Nanobody variants against a Lar family protein

The target is a Lar family restriction alleviation protein from Actinomycetota, and the sequence used here may be one domain of it. The site is a largely acidic stretch of helix, bordered by strands that carry aromatic side chains.

Target sequence: MGIGSATPSAFDAECELCEAAKTTEWFFEDDVCWVAECEACGTPMVVWKRHDPNPPEEIRAVLLDRLDEAVTAYYRYEHRVDENMRSIPTHYHAHARPRGAFYGHGQRRA

Starting nanobody sequence: QLQLVESGGGLVQAGGSLRLSCTASGSNYYMGWFRQGPGKEREFVASISVRGLNTYYVDSVKGRFTISRDNAKNTLYLQMNSLKSEDTAVYYCAARELLGGWEFNHWGKGTRVTVSS

Structure prediction before any mutation:
Amino acid sequence: MGIGSATPSAFDAECELCEAAKTTEWFFEDDVCWVAECEACGTPMVVWKRHDPNPPEEIRAVLLDRLDEAVTAYYRYEHRVDENMRSIPTHYHAHARPRGAFYGHGQRRA
Amino acid sequence: QLQLVESGGGLVQAGGSLRLSCTASGSNYYMGWFRQGPGKEREFVASISVRGLNTYYVDSVKGRFTISRDNAKNTLYLQMNSLKSEDTAVYYCAARELLGGWEFNHWGKGTRVTVSS
């Protein structure tokens, strides 16, 4: 049990969220997560720094707090949290989307 | 510089209730309450996310204290029910900037709560 759950499966070179290329504006980064604009959606998203779809509850709360901070700081809409990982179901991420809409284009603060 | 001004402290009988308020001079902060009892280190009591969607409490106050905020008034609240002598402390309003480190770096001067047996 020397390697426990900290195996190479926590990183996948084929996963673009593990690759974490800075192709959009990043609002925040630390050892746990990064928060950036999702270009396709026009909303902020938070990405856990682990290739795993299921963060422990304590970590999930931290990730969602950072997301809430980013949408509050940089976007001007009332939001809902969208944890449906759609095309990348193996790596936890979440979006803060406008209530009543899916896309946030044009809703950034000046 | 962000200013935080607490009010609502006082003397209350055990089992009683108090509501603390903290008025902030600015908006868009992560906020919380800390307390320091006689001869003790300052300890976390509760915190609330910037839009009020998530709250966190130290175990000793869960079910008795409720943190809330009114962002239109830049005001943070702590409703304290079923007070015990161990809740006697100076209560501090605290805040931190969004998207920074986790440490609170703005502090009020505190309001004293004394719970008598």

All structures and binding outcomes here are computed, and none has been measured. Residues are numbered sequentially along each chain, without an antibody numbering scheme. Each round makes swaps in the binder and compares the variant with the working design, the best one so far.

We begin with L98H. Binder Leu98 rests against target Glu69 and Thr72. The swap would impair recognition of the target: true? True, recognition is predicted to suffer, and leucine stays. The variant cannot be placed reliably on the target, so a poor fit for the polar ring is only a guess.

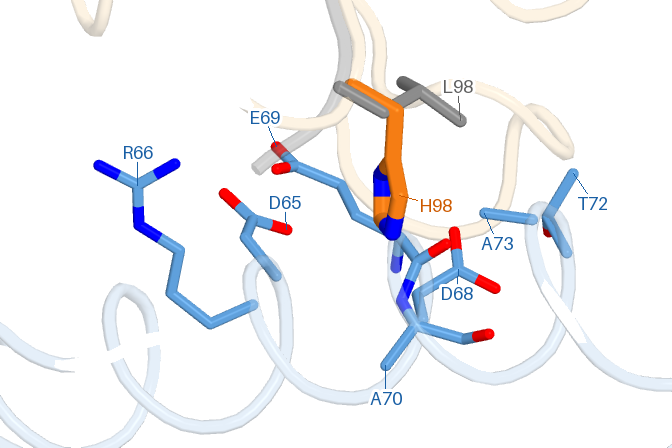
L98H is laid onto the earlier pose near target Glu69 and Thr72, with the old side chain gray, the new one orange and target residues blue. Dashes in these pictures mark polar contacts in a single prediction; a bond that most other predictions lack is treated as absent in the text.

Binder Leu99 nestles among target Phe28, Glu69, Ala70 and Tyr74, with a backbone hydrogen bond to Glu69. Is L99F bad news for binding? Yes, predicted binding suffers, and the swap is dropped. No dependable structure shows the new contacts, but a rigid ring may be too bulky for this mostly nonpolar patch.

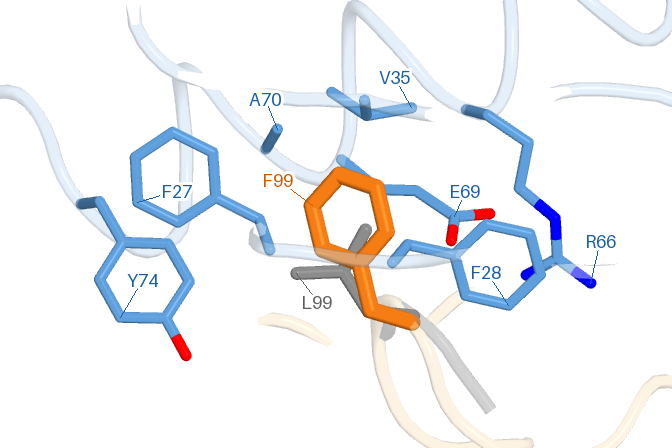
L99F is overlaid on the earlier pose beside target Phe28, Ala70 and Tyr74.

Binder Arg96 forms a salt bridge with target Glu69 and lies near the like charge of target Arg66, against which binder Trp102 rests. Is binding stronger or weaker with R96E+W102Q? Weaker, by prediction, so neither swap stays. The pose is uncertain. Glutamate could turn the attraction to Glu69 into repulsion, though losing tryptophan may also matter.

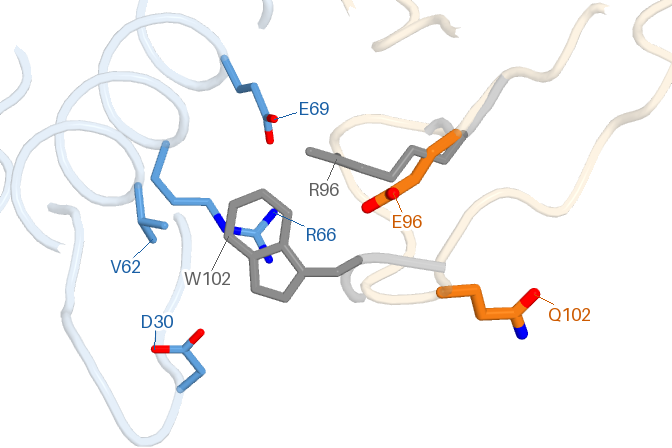
R96E+W102Q is overlaid on the earlier pose near target Val62, Arg66 and Glu69.

Binder Ser49 only grazes target Asp65 and Asp68. Is binding gained or reduced with S49Y? Reduced in the model, and serine stays. There is no trustworthy pose, but a position with little contact may still lack room for a large ring.

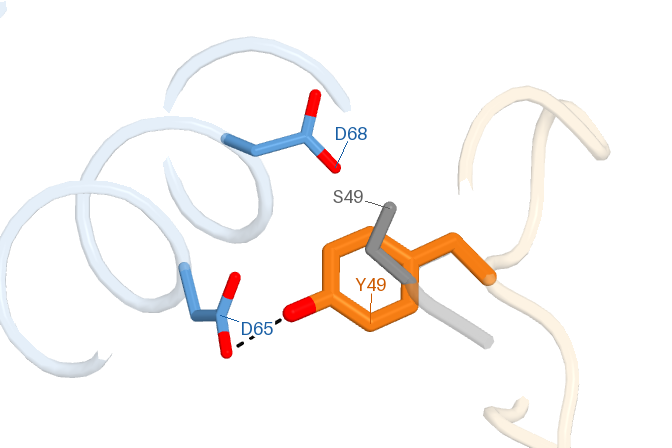
S49Y is shown with target Asp65 and Asp68.

Binder Tyr56 hydrogen-bonds to target Asp65, while binder Leu99 occupies the patch by target Phe28. What does Y56F+L99R do to affinity? It lowers predicted affinity, and the pair is set aside. With the placement unresolved, either the missing hydroxyl or a charge in nonpolar surroundings could be responsible.

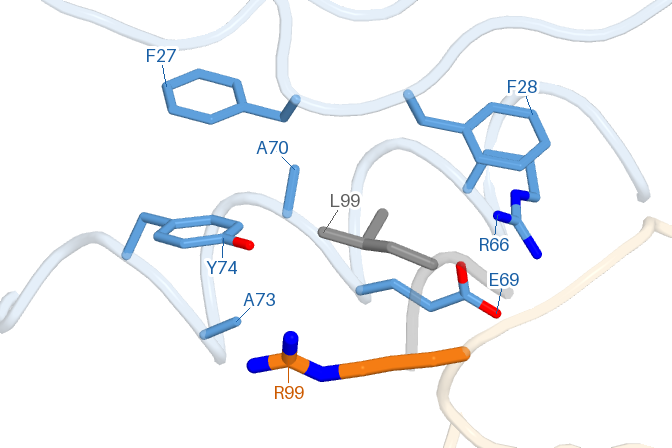
L99R is shown among target Phe28, Glu69, Ala70 and Tyr74.

Binder Leu53 brushes target Asp68 and His79, and binder Trp102 leans on target Arg66. L53H+W102D would impair recognition: true? True, as computed, and the working design stands. No reliable pose emerges, and this round cannot divide the loss between the swaps.

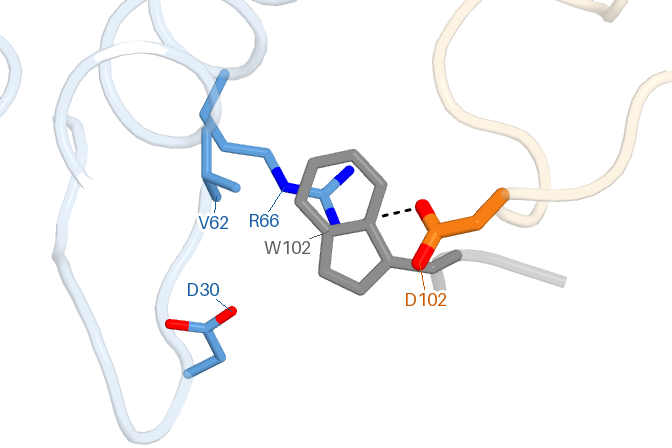
W102D is shown with target Asp30, Val62 and Arg66.

Is W102L, which replaces the binder's ring against target Arg66 with a smaller nonpolar group, bad news for binding? Yes, modelled binding falls, so tryptophan stays. The new contacts are unknown, but this version of the binder may depend on the broad surface of the ring.

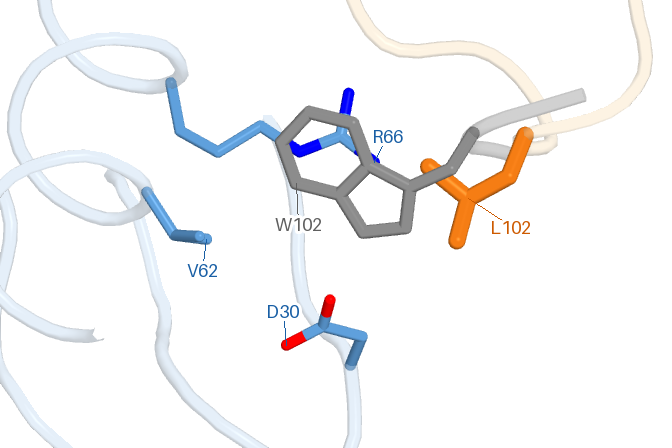
W102L appears beside target Asp30, Val62 and Arg66.

W102D alone puts a negative charge where binder Trp102 meets target Arg66. Stronger or weaker? Binding is predicted to be weaker, and the swap is dropped. The model settles on no pose. A possible salt bridge may not repay the lost packing, particularly with target Asp30 nearby.

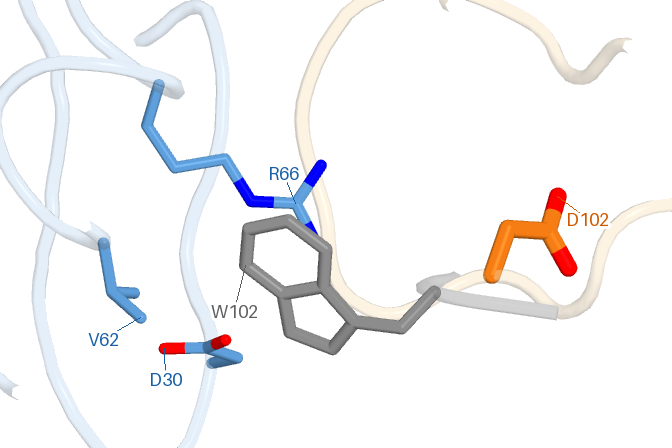
W102D is overlaid on the earlier pose with target Asp30, Val62 and Arg66.

Binder Asn28 just reaches target Thr72, and binder Leu99 lies against the target's Phe28 patch. Is binding gained or reduced with N28H+L99I? The prediction is reduced binding, and neither swap is kept. Isoleucine branches closer to the backbone than leucine and may fit less well, but the uncertain pose and the second swap leave this open.

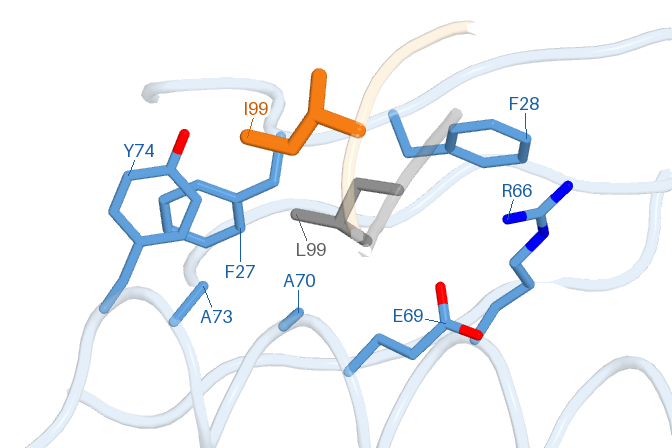
L99I is overlaid on the earlier pose near target Phe28, Glu69 and Tyr74.

L98K brings a positive charge to where binder Leu98 meets target Glu69 and Thr72. What does it do to affinity? Computed affinity drops, and leucine remains. No clear pose is available. As with histidine here, losing a nonpolar surface may cost more than a polar partner for Glu69 returns.

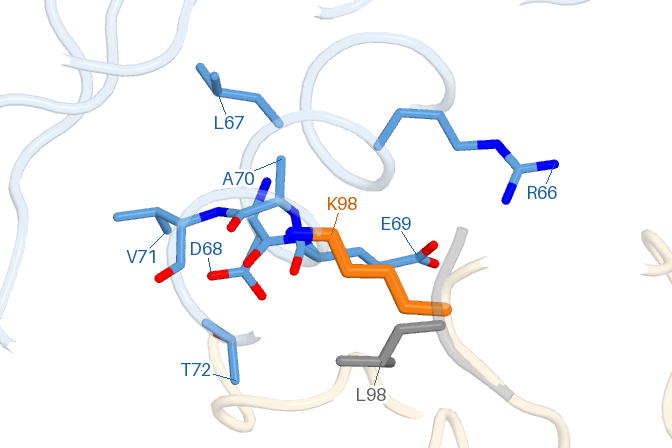
L98K is overlaid on the earlier pose beside target Glu69 and Thr72.

Binder Arg51 lies against target Asp68 and His79, hydrogen-bonds to His79 and forms a salt bridge with target Glu78. Binder Leu99 still sits by target Phe28. R51Y+L99V would impair recognition: true? True in the prediction, so the starting sequence remains the working design. The pose is unresolved, and either tyrosine's bulk or valine's shorter reach could contribute.

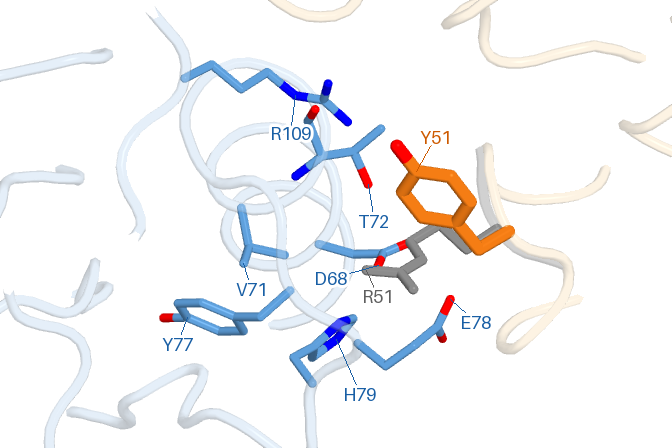
R51Y is overlaid on the earlier pose near target Asp68, Glu78 and His79.

N28L+R51S changes the binder asparagine that skims target Thr72 and the arginine that engages target Asp68, Glu78 and His79. Is that bad news for binding? No, predicted binding rises greatly, and this becomes the working design.

Binder Ser51 hydrogen-bonds to target Asp68 through both backbone and side chain, while binder Leu28 still only skims Thr72. Elsewhere, binder Ser49 gains a hydrogen bond to Asp68, and binder Tyr30 now packs against and hydrogen-bonds to target Asp65. Binder Leu98 loses its contact with Thr72. The small serine may let the binder settle more closely on the helix, although neither swap is tested alone.

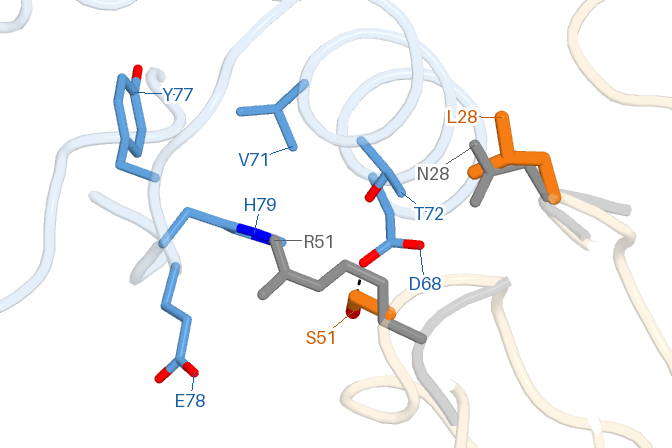
N28L+R51S is shown with target Asp68, Thr72, Glu78 and His79.

L28N+Y30K alters binder Leu28, at the edge of target Thr72, and binder Tyr30, whose ring and hydroxyl meet target Asp65. Is binding stronger or weaker? Weaker in the model, so the pair is dropped. Binder Lys30 keeps contact with Asp65 and forms a salt bridge, but binder Asn54 loses its hydrogen bond to that residue. The new charge pair may not make up for disturbing the network around it.

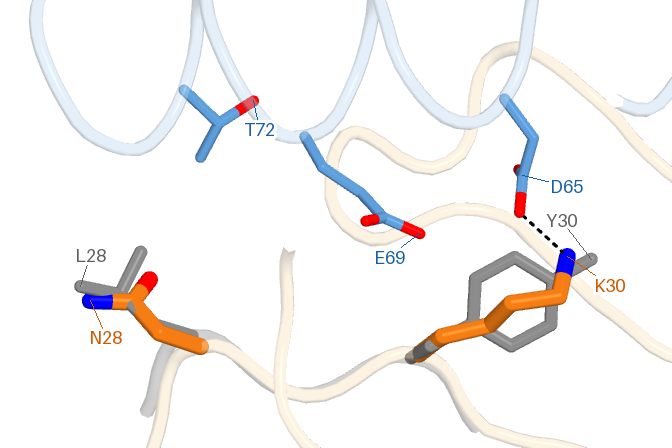
L28N+Y30K is shown with target Asp65, Glu69 and Thr72.

Binder Leu98 now rests on target Glu69 alone. Is binding gained or reduced with L98I? Gained, by prediction, and the swap joins the working design. Isoleucine also rests on Glu69, while binder Val50 loses packing against target Asp68 and binder Trp102 against target Asp65. These contacts do not explain the gain. Isoleucine stays nonpolar, unlike histidine and lysine, and its branching may suit the loop's shape.

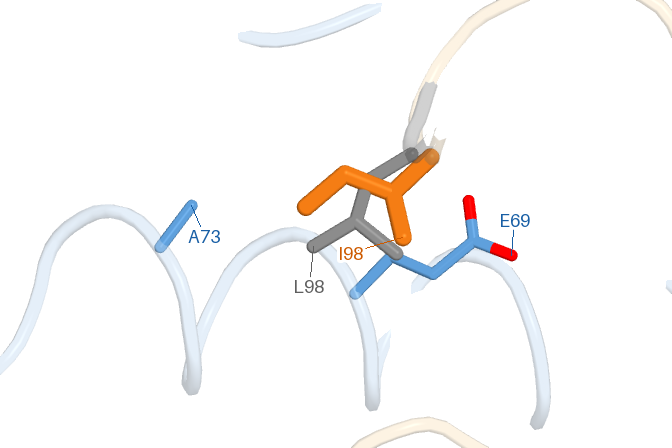
L98I is shown beside target Glu69 and Ala73.

Binder Asn54 hydrogen-bonds to target Asp65 and the backbone of target Leu64, while binder Gly101 has no consistent contact. What does N54L+G101P do to affinity? It leaves predicted affinity about the same, and the pair is not adopted. Binder Leu54 packs against Leu64 and Asp65, binder Pro101 grazes target Arg66, and binder Trp102 regains contact with Asp65. Added packing may roughly offset the lost hydrogen bonds.

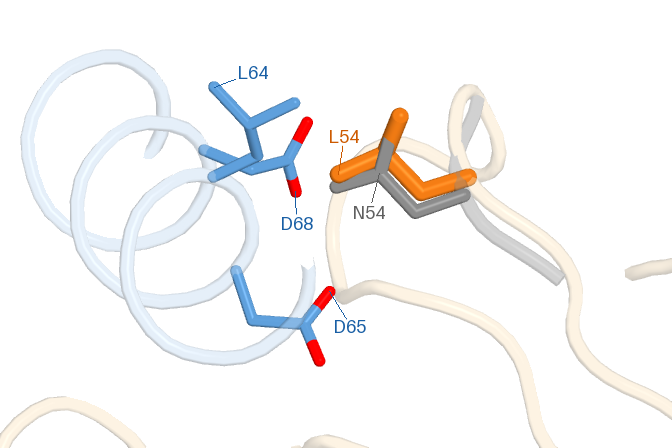
N54L is shown with target Leu64, Asp65 and Asp68.

Binder Tyr30 and Tyr56 both touch and hydrogen-bond to target Asp65, and Tyr56 also rests on target Ala61 and bonds to its backbone. Y30F+Y56W would impair recognition: true? True, modelled recognition declines, and both tyrosines stay. Binder Phe30 keeps the packing without the bond, Trp56 scarcely reaches Asp65, and binder Asn54 loses its hydrogen bonds too. The hydroxyls probably support a shared network, though their roles are not separated here.

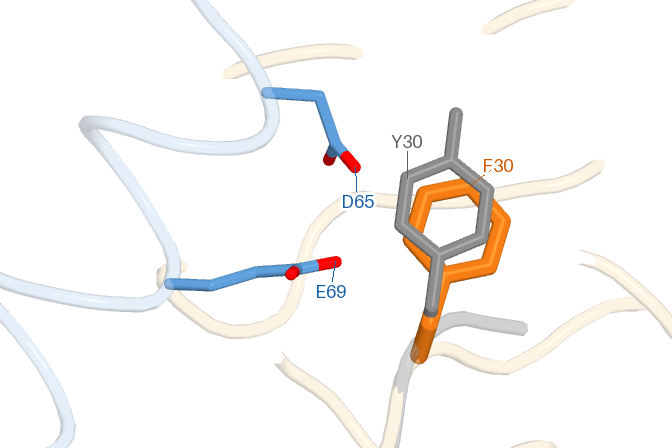
Y30F is shown beside target Asp65 and Glu69.

Is N54L alone bad news, given binder Asn54's hydrogen bonds to target Leu64 and Asp65? No, the prediction is roughly neutral, and asparagine stays. Leucine again lies against both residues, and binder Trp102 again meets Asp65. Position 54 seems to accept either polar bonding or packing, and the earlier addition of G101P apparently made little difference.

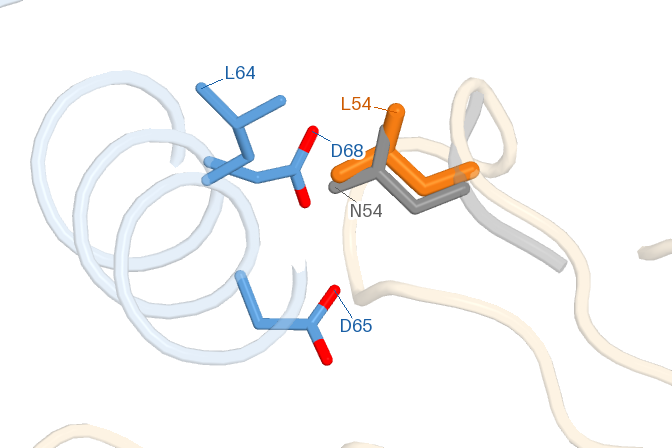
N54L appears next to target Leu64, Asp65 and Asp68.

Binder Gly101 has no lasting contact, while binder Trp102 covers target Val62 and Arg66. Is binding stronger or weaker with G101P+W102L? Stronger, as computed, and both swaps enter the working design. Binder Leu102 meets the same two residues, Pro101 makes no steady contact, and binder Leu99 loses its packing against target Tyr74, so the contacts offer no clear explanation. Proline may stiffen the loop in a shape that suits leucine. Since W102L alone fared worse in the starting design, its effect seems to depend on the proline, the intervening swaps or both.

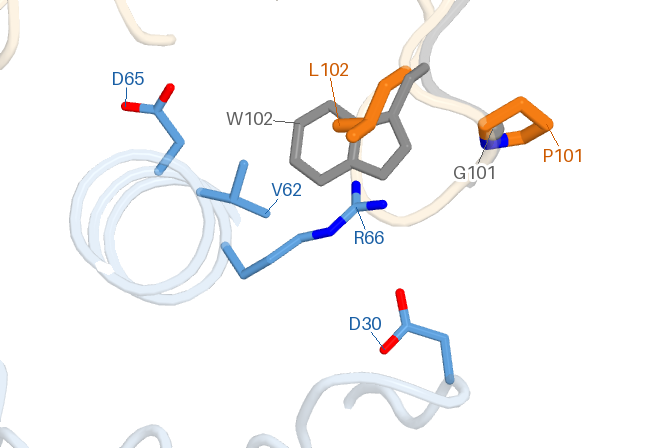
G101P+W102L is shown with target Val62, Asp65 and Arg66.

Binder Tyr30 rests on and hydrogen-bonds to target Asp65, and binder Ile98 lies against target Glu69. Is binding gained or reduced with Y30T+I98L? Predicted binding is reduced, and the working design stands. Binder Thr30 loses Asp65 and only brushes Glu69, Leu98 keeps the Glu69 contact, and binder Val50 regains packing against target Asp68. Threonine is probably too short, and undoing the favorable isoleucine swap may add to the loss.

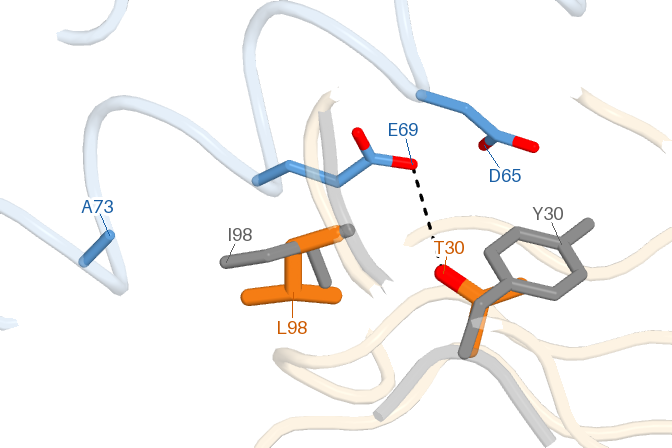
Y30T+I98L is shown with target Asp65, Glu69 and Ala73.

The best design overall carries N28L+R51S+L98I+G101P+W102L. Its predicted binding is far better than that of the start, and its interface is modelled with confidence.

Final nanobody sequence: QLQLVESGGGLVQAGGSLRLSCTASGSLYYMGWFRQGPGKEREFVASISVSGLNTYYVDSVKGRFTISRDNAKNTLYLQMNSLKSEDTAVYYCAAREILGPLEFNHWGKGTRVTVSS

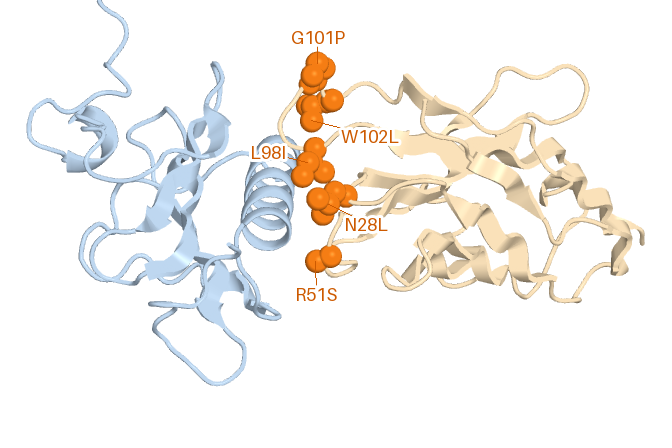
The whole final complex shows the target in pale blue, the binder in pale orange and the side chains that differ from the start as orange spheres.

Against this target, the predictions favor neutral hydrogen-bond donors around the helix's aspartates. Binder Ser49, Ser51 and a backbone bond at Val50 hold target Asp68, while binder Tyr30 and Asn54 hold target Asp65. Leucine does about as well at position 54. Tyrosine is the cautious choice at 56, though it is not among the final design's main contacts.

Around this polar core, the predictions favor aliphatic binder side chains: Val50 on target Thr72, Leu53 on His79, Ile98 on Glu69, Leu99 on Phe28 and Glu69, and Leu102, alongside Pro101, on Val62 and Arg66. Binder Arg96 adds a salt bridge to Glu69, and backbone hydrogen bonds at binder Leu99 and Gly100 tie the loop to the helix.

The predictions argue against a bulky ring at binder position 49, histidine or lysine at 98, phenylalanine at 99 and aspartate at 102. With less certainty, because those swaps came in pairs, they also discourage other replacements of Leu99 and the loss of Tyr30 or Arg96. Good fit and well-placed hydrogen bonds appear to count for more here than simply adding an opposite charge.